Designing an antibody against an anti-sigma factor antagonist

The target is an anti-sigma factor antagonist from Cyanophyceae: MMQTMTAPRATVIRPNGHFNAANAADFQQYLTAEVTQATHDCVVVNLEQVESMDSAGLMVLVHGLRVAQSLGKSFHLCSVAPSIRIIFELTQLDSVFEILDTPIEVTAA

The starting antibody Fv, its residues tagged VH or VL and numbered sequentially along each chain, is: VH: EVQLQQSGAELVRPGALVKLSCKASGFNIKFQYMHWVKQRPEQGLEWIGRIQLILESLIYDPKFQGKASITADTSSNTAYLQLSSLTSEDTAVYYCARIIAKNSKKGMDYWGQGTSVTVSS VL: DIQMTQSPASLSVSVGETVTITCRASENINNYLAWYQQKQGKSPQLLVYAASNLADGVPSRFSGSGSGTQYSLKINSLQSEDFGNYYCQHGSHYTPLTFGGGTKLEIK

Predicted structure:
């Protein structure tokens, strides 16, 4: 379902599937725990395996960013598919999130 | 065109309260990180704090806790800095500035013109 | 808190000279470093972001370099309009954001 990986100087979270109202609460609980417990002060959410996202999924990410800022940790997104990137642009949330052009050290298969 | 227009100079007495404004045009402050910076005469720059409205994120330098209060109003597209219990140490120019998060390495790319606050007996 | 140590505090130099201003962060700031110029009576203006990228409209005689904890601003062939104050600033996720103490660049 969801993966958490540690890369040099970052905690990498790798969710998958469709993020919508049906699974938002579970994802929010997971993301909040990972941000809080991260061994590094840099958190990266890799969206490569996310197939779709609605407003509930976006709000989970907003909550995660809010929690990270309250803890003095950075919060980044990477590997945002073009179809999902457009959602960030239409909502102007691309101005609020730091979206990386290259993934932070993703482990090769 | 991106502009940050700050309110006019203030001459105030010790112990008073002042509220400075920073009106944005060319962008929506709801989706930006809005910062305030203090500069005393002949001195360097001091970061006061920032606000992000979507995140409800409001962070101050500990030196300004209890002194400064940052707010913003999306309907007027204006950020505010309130300073309380004024002393001569608060005599300074106050700047507002923005940083856009997706390019957070970009620094403060737009600054207001500054508002001079003079605290005198 | 990240401390930013900027040096020198002042320089007295002539037009046409080359100067280097340095900024050291107490911790790695991952190139989240900006340089600002402030002329007397004016707002600060962004010169360099992300350690090495020139802001729009900044002359090519300015250059930034460095990584980790050590950063530099170099000004080649100084012009009369380059005199004023220079500040570094980290823009990392660590708060408070801090500025270096500044460098006053004066004409000799």
């Amino acid at each position: 379902m969801m993966q958490t990986m540690t890369a040099p100087r970052a905690t990498v979270i790798r969710p998958n599937g469709h993020f919508n109202a049906a699974n938002a609460a579970d994802f929010q609980q997971y993301l909040t725990a990972e941000v809080t417990q991260a061994t590094h002060d840099c958190v990266v959410v890799n969206l490569e395996q996310v197939e779709s996202m609605d407003s509930a999924g976006l709000m989970v990410l907003v909550h995660g960013l809010r929690v990270a800022q309250s803890l003095g940790k950075s919060f980044h997104l990477c590997s945002v598919a073009p179809s999902i990137r457009i959602i960030f642009e239409l909502t102007q949330l691309d101005s609020v999130f730091e979206i990386l052009d290259t993934p932070i050290e993703v482990t090769a298969a | 065109e991106v502009q940050l227009q700050q309110s006019g100079a203030e001459l105030v007495r010790p112990g008073a309260l002042v509220k400075l404004s920073c009106k944005a045009s060319g962008f929506n402050i709801k989706f930006q990180y809005m910062h305030w910076v203090k500069q005393r005469p002949e001195q360097g720059l001091e970061w006061i704090g920032r606000i992000q409205l979507i995140l409800e994120s409001l962070i101050y330098d500990p030196k300004f806790q209890g002194k400064a209060s940052i707010t913003a109003d999306t309907s007027s597209n204006t950020a505010y800095l309130q300073l309380s219990s004024l002393t001569s140490e608060d005599t300074a120019v106050y700047y507002c500035a923005r940083i856009i998060a997706k390019n957070s390495k970009k620094g403060m790319d737009y600054w207001g013109q500054g508002t001079s606050v003079t605290v005198s007996s | 808190d990240i401390q930013m140590t900027q040096s020198p505090a002042s320089l007295s130099v002539s037009v046409g000279e080359t100067v280097t201003i340095t900024c050291r962060a107490s911790e790695n700031i991952n190139n989240y470093l900006a340089w600002y110029q402030q002329k007397q009576g004016k707002s600060p203006q962004l010169l360099v972001y992300a350690a090495s990228n020139l802001a729009d409209g900044v002359p090519s005689r300015f250059s930034g370099s460095g990584s980790g904890t050590q950063y530099s601003l170099k000004i080649n062939s100084l012009q009369s309009e380059d005199f004023g104050n220079y500040y570094c600033q980290h823009g990392s996720h660590y708060t408070p954001l801090t500025f270096g103490g500044g460098t006053k660049l004066e004409i000799k």

Every structure and binding outcome here is a computational prediction, not a measurement.

1. Q: VH Ile100 rests against target Ser95, while VL His93 hydrogen-bonds to target Asp41 and touches Lys73 and Ser74. What do VH I100D and VL H93A do? A: The mutant ranks far lower, with no reliable binding pose. Removing the histidine's contacts or adding charge beside Ser95 could be responsible.

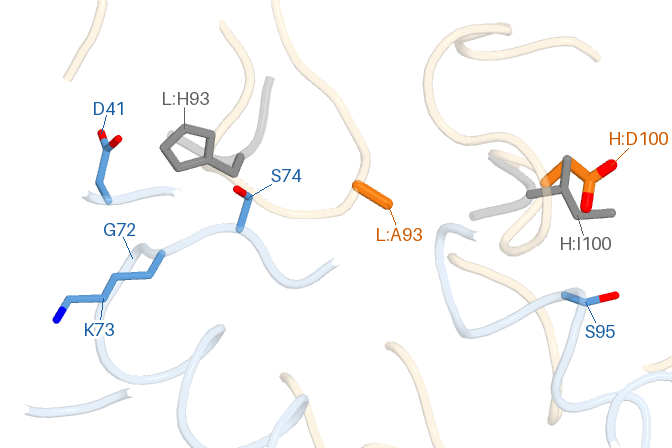
VL H93A and VH I100D are overlaid on the earlier pose near target Asp41, Lys73 and Ser95, with old side chains gray, new ones orange and target residues blue. In every panel, a dashed line is a polar contact in that particular model; the text goes by what most predictions agree on, which may be fewer bonds.

2. Q: VH Ile54 lies against target Leu93. How does VH I54F fare alongside VH I100D, next to target Ser95? A: Predicted binding is much weaker. VH Phe54 reaches target Val62, Leu93 and Val96, but VH Asp100 makes no lasting contact, and VH Tyr33 and Gln52 lose Val96. The larger ring may displace its neighbours.

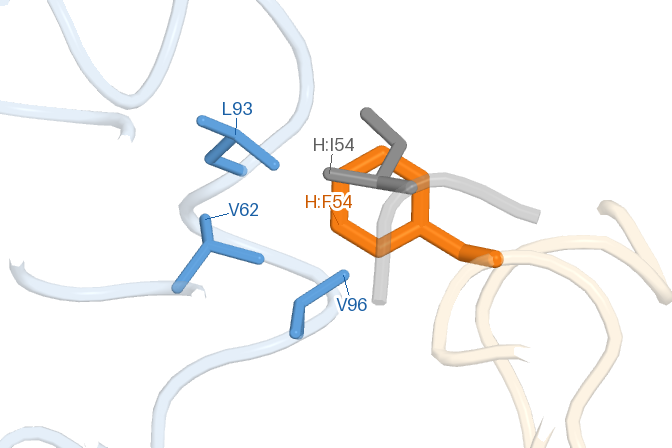
VH I54F is shown with target Val62, Leu93 and Val96.

3. Q: VH Ala101 touches target Val96 and forms a backbone hydrogen bond with Ser95; VL Thr95 has no steady partner. What if VH A101S and VL T95E accompany VH I100D and VL H93R, at the Ser95 and Asp41 contacts? A: This mutant ranks far lower and cannot be placed confidently. With four swaps, the cause stays open.

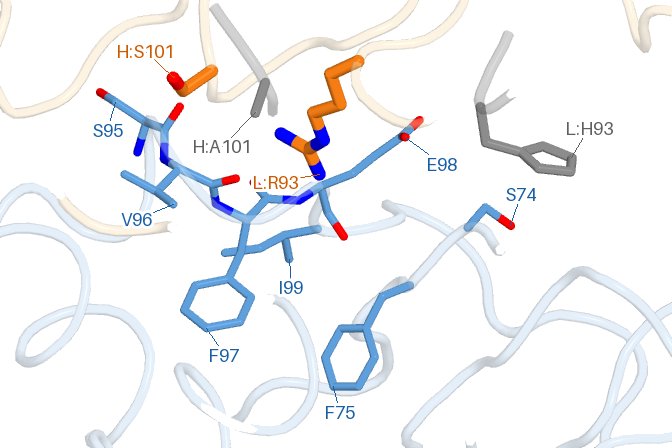
VL H93R and VH A101S are overlaid on the earlier pose near target Ser74, Ser95 and Val96.

4. Q: VH Gln52 touches target Val96, and VH Leu55 nestles against Leu65 and Val96, its backbone bonding to Arg66. What follows from VH Q52Y and L55D, plus VL H93N beside target Asp41? A: The swaps are predicted to impair binding severely, and no dependable pose emerges. Burying aspartate against hydrophobic side chains is one plausible cost.

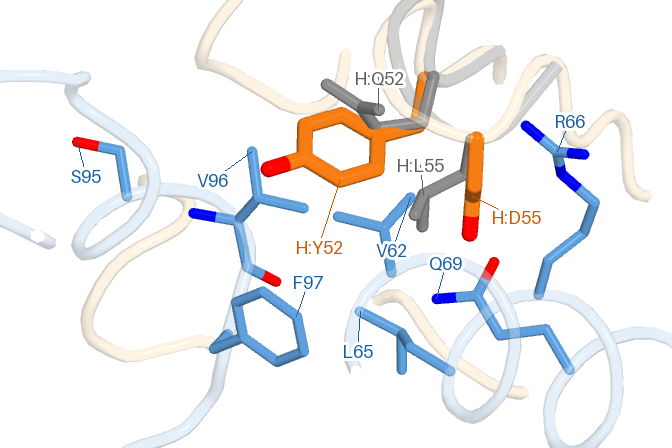
VH L55D and Q52Y are overlaid on the earlier pose near target Leu65, Arg66 and Val96.

5. Q: VH Tyr33 hydrogen-bonds to target Gln69 and the Val96 backbone, and also leans on Val96. How does VH Y33G perform with VH L55I and A101S, two more Val96 neighbours? A: It ranks far lower, with an uncertain pose. Glycine offers neither ring nor hydroxyl, which may outweigh the two milder swaps.

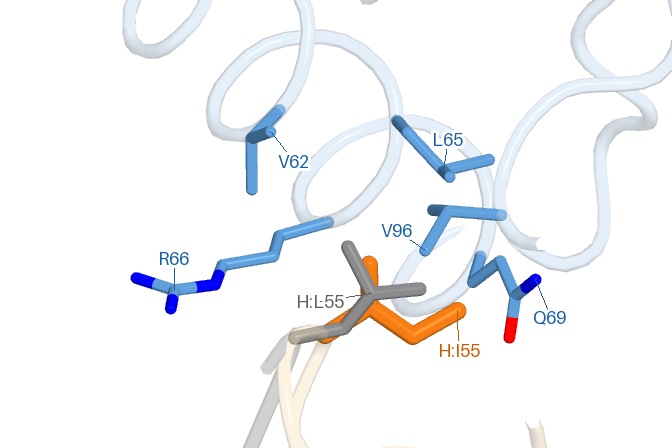
VH L55I is shown with target Leu65, Arg66 and Val96.

6. Q: VH Lys105 and Lys106 and VL Asn30 and Asn31 have no steady target contacts. What comes of VH K105P and K106R with VL N30Y and N31D? A: The set is predicted to improve binding and becomes the working design. VL Tyr30 meets target Ala7 and Pro8, VH Pro105 meets Met5, VL Asp31 grazes Met5, and VH Arg106 stays free. VH Lys102 loses its salt bridge to target Asp94 but gains a backbone bond to Ile99. Added packing near the target's N-terminus may explain the gain.

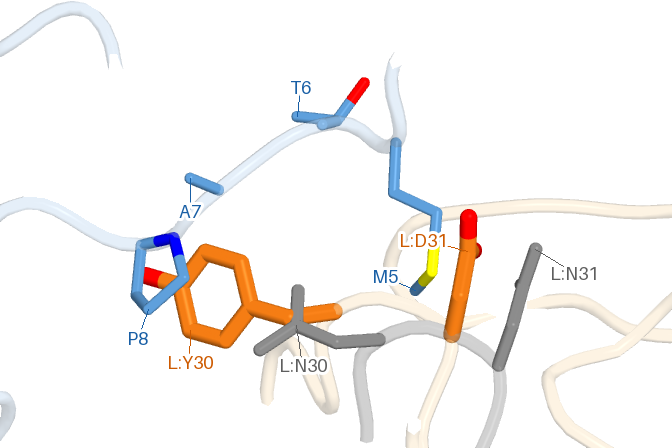
VL N30Y and N31D are shown with target Met5, Ala7 and Pro8.

7. Q: VH Tyr33 holds target Gln69 and Val96, VH Leu55 covers Leu65 and Val96, and VH Pro105 touches Met5. Where do VH Y33K, L55Y and P105L lead? A: The mutant ranks far below the working design and lacks a trustworthy pose. Lysine cannot reproduce an aromatic face, and tyrosine may crowd the leucine's niche.

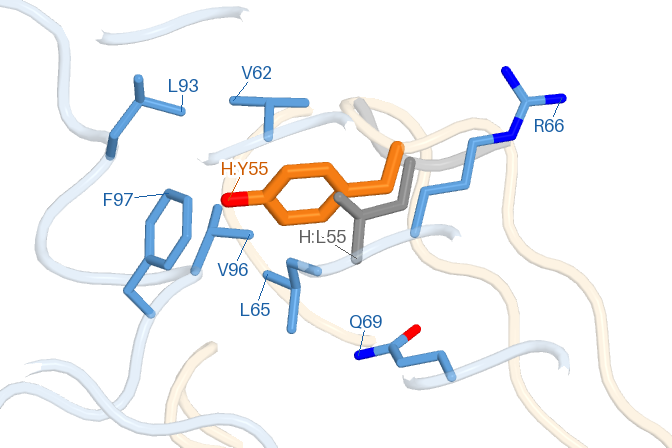
VH L55Y is overlaid on the earlier pose near target Leu65, Arg66 and Val96.

8. Q: VH Tyr33, Gln52 and Leu55 all touch target Val96. What is the effect of VH Y33T, Q52F and L55Q? A: Binding is predicted to be far weaker, with no clear placement. Threonine's hydroxyl probably falls short of the tyrosine's partners, and glutamine is polar for the leucine's site.

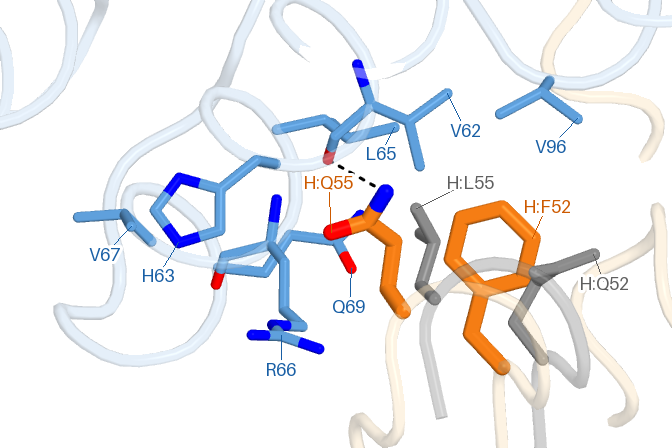
VH L55Q and Q52F are shown with target Leu65, Gln69 and Val96.

9. Q: In the working design, VH Ile100 still touches target Ser95, while VL His93 only brushes Glu98. What do VH I100D and VL H93A do here? A: The mutant ranks higher, and both swaps are kept. VH Asp100 hydrogen-bonds to target Ser95, VH Lys102 regains its salt bridge to Asp94, and VL Ala93 has no steady contact. This same pair ranked far lower in mutant 1. The histidine has since left target Asp41, so removing it probably costs less.

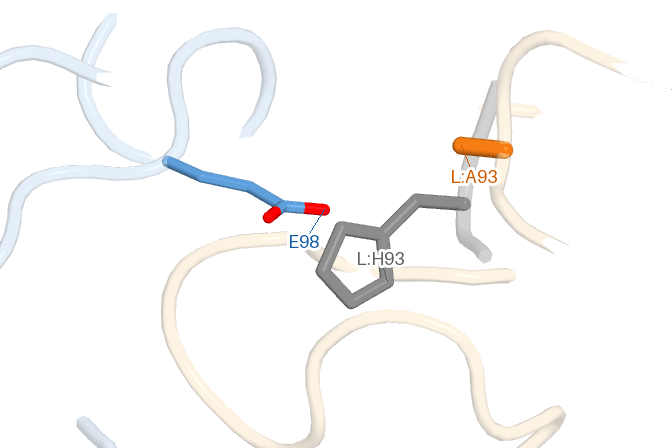
VL H93A is shown with target Glu98.

10. Q: VL Tyr32 touches target Met5, VL Tyr94 touches Gln69, and VL Leu97 has no steady partner. How do VL Y32S, Y94K and L97W change things? A: The mutant is predicted to bind more tightly and becomes the working design. VL Lys94 forms a salt bridge with target Asp41, while VL Ser32 and Trp97 make no lasting contact and VH Arg50 loses a hydrogen bond to Gln69. The charge pair is a likely contributor, though it is not tested alone.

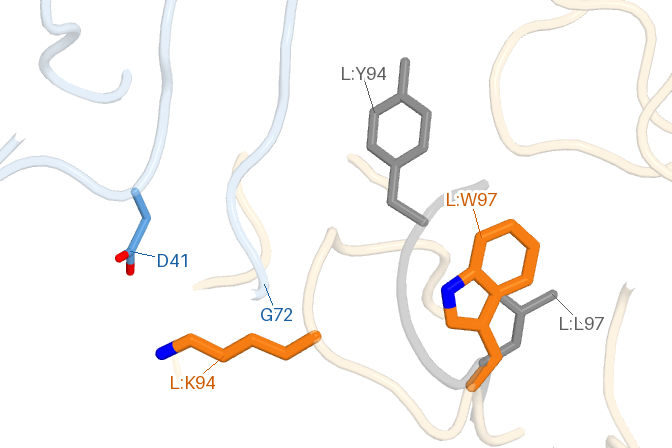
VL Y94K and L97W are shown near target Asp41 and Gly72, with the old binder overlaid on the new pose.

11. Q: VH Tyr33 bridges target Gln69 and Val96, and VL Tyr30 rests on Pro8. What happens with VH Y33R and VL Y30H? A: The ranking drops sharply. VL His30 keeps target Pro8, but VH Arg33 only skims Gln69 and Val96. VH Gln52 and Leu55 lose Val96 as VH Phe31 and Ile54 move onto it. This suggests that the tyrosine organizes the surrounding contacts.

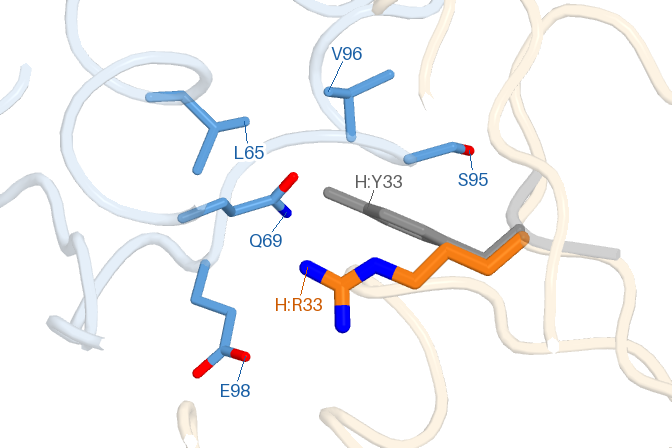
VH Y33R is shown with target Leu65, Gln69 and Val96.

12. Q: VH Ile54 now touches target Val62, beside the contacts of VH Tyr33 and Leu55 with Val96. How do VH Y33V, I54V and L55Y fare? A: They are predicted to impair binding greatly, leaving the pose unresolved. Valine cannot make the tyrosine's side-chain hydrogen bonds, so staying hydrophobic may be insufficient.

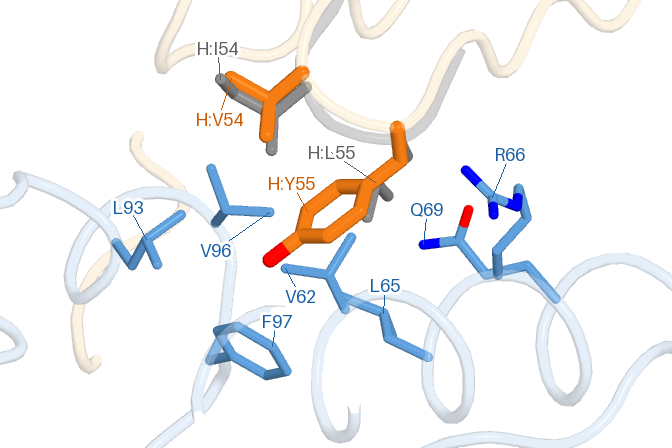
VH L55Y and I54V are overlaid on the earlier pose near target Val62, Leu65 and Val96.

13. Q: VH Gln52 and Ala101 touch target Val96, VH Ser57 grazes Gln69, and VL Tyr30 covers Pro8. What results from VH Q52R, S57F and A101S with VL Y30G? A: This mutant ranks far lower, without a credible pose. Extra bulk in CDR-H2 or lost packing on target Pro8 could contribute. VH A101S again appears only with other swaps.

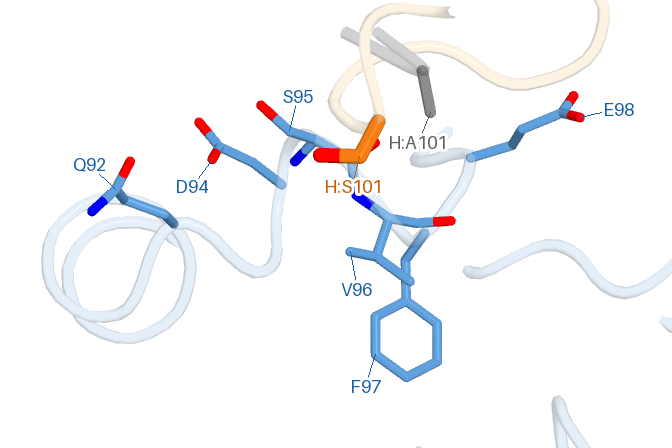
VH A101S is overlaid on the earlier pose near target Ser95, Val96 and Phe97.

14. Q: VH Ala101 fits against target Ser95 and Val96, and VH Arg106 now forms a salt bridge with Glu98. What about VH A101H and R106Y? A: The mutant is predicted to bind more weakly. VH His101 keeps the backbone bond to target Ser95 and touches Val96, Phe97 and Glu98. VH Tyr106 hydrogen-bonds to Glu98, while VH Pro105 loses contact with it. The wider reach apparently does not repay the lost charge pair.

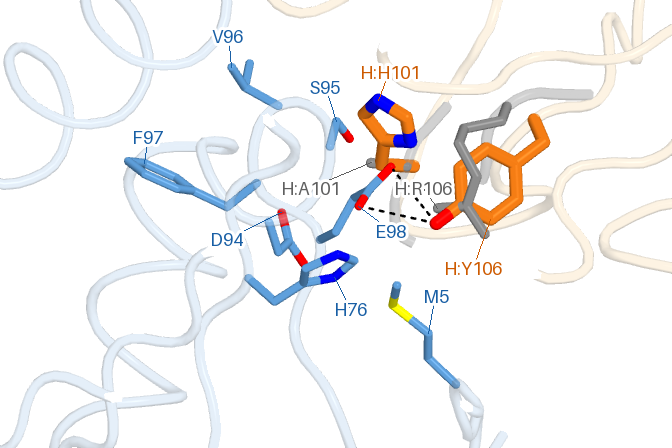
VH A101H and R106Y are shown with target Ser95, Val96 and Glu98.

15. Q: VH Glu56 brushes target Arg66, while VH Asp100 and the VH Ala101 backbone both hydrogen-bond to Ser95. What do VH E56D, D100G and A101P bring? A: Predicted binding weakens greatly. The pose shifts, none of the new residues holds a contact, and VH Lys102 loses its backbone bond to target Asp94. Proline lacks a backbone NH and glycine lacks a side chain, so together they may undo the pairing with Ser95.

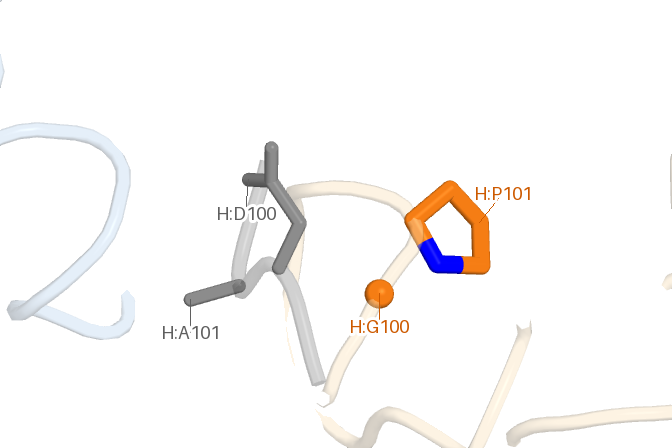
VH A101P and D100G are shown with the old binder overlaid on the new pose.

The best design is mutant 10, which ranks far above the start and has a confidently predicted interface. It carries VH I100D, K105P and K106R and VL N30Y, N31D, Y32S, H93A, Y94K and L97W: VH: EVQLQQSGAELVRPGALVKLSCKASGFNIKFQYMHWVKQRPEQGLEWIGRIQLILESLIYDPKFQGKASITADTSSNTAYLQLSSLTSEDTAVYYCARIDAKNSPRGMDYWGQGTSVTVSS VL: DIQMTQSPASLSVSVGETVTITCRASENIYDSLAWYQQKQGKSPQLLVYAASNLADGVPSRFSGSGSGTQYSLKINSLQSEDFGNYYCQHGSAKTPWTFGGGTKLEIK

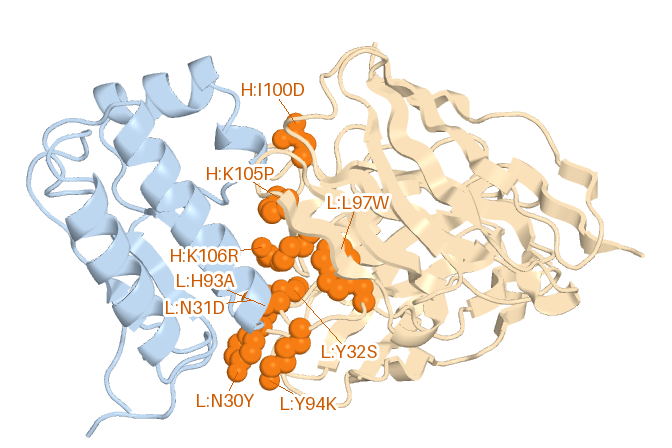
The final complex shows the target in pale blue, the binder in pale orange and the changed side chains as orange spheres.

The predictions favor a close fit around target Val96 and the helix bearing Leu65 and Gln69. VH Tyr33 supplies a ring and hydrogen bonds, VH Leu55 and Ile54 supply aliphatic packing, and VH Gln52 also covers Val96. In CDR-H3, they favor backbone bonds from a small VH Ala101 and from VH Lys102 to target Ser95 and Asp94, with VH Asp100 as a further partner for Ser95.

At the edges, the favored design sets positive side chains against target acids, VH Arg106 at Glu98 and VL Lys94 at Asp41, and a VL Tyr30 ring against Pro8.

The models argue against replacing VH Tyr33 or Leu55, enlarging VH Gln52 or Ile54, or putting proline at VH 101, although each such swap is tested only in combination. They also favor judging swaps in context, since the same pair can rank lower in one design and higher in another.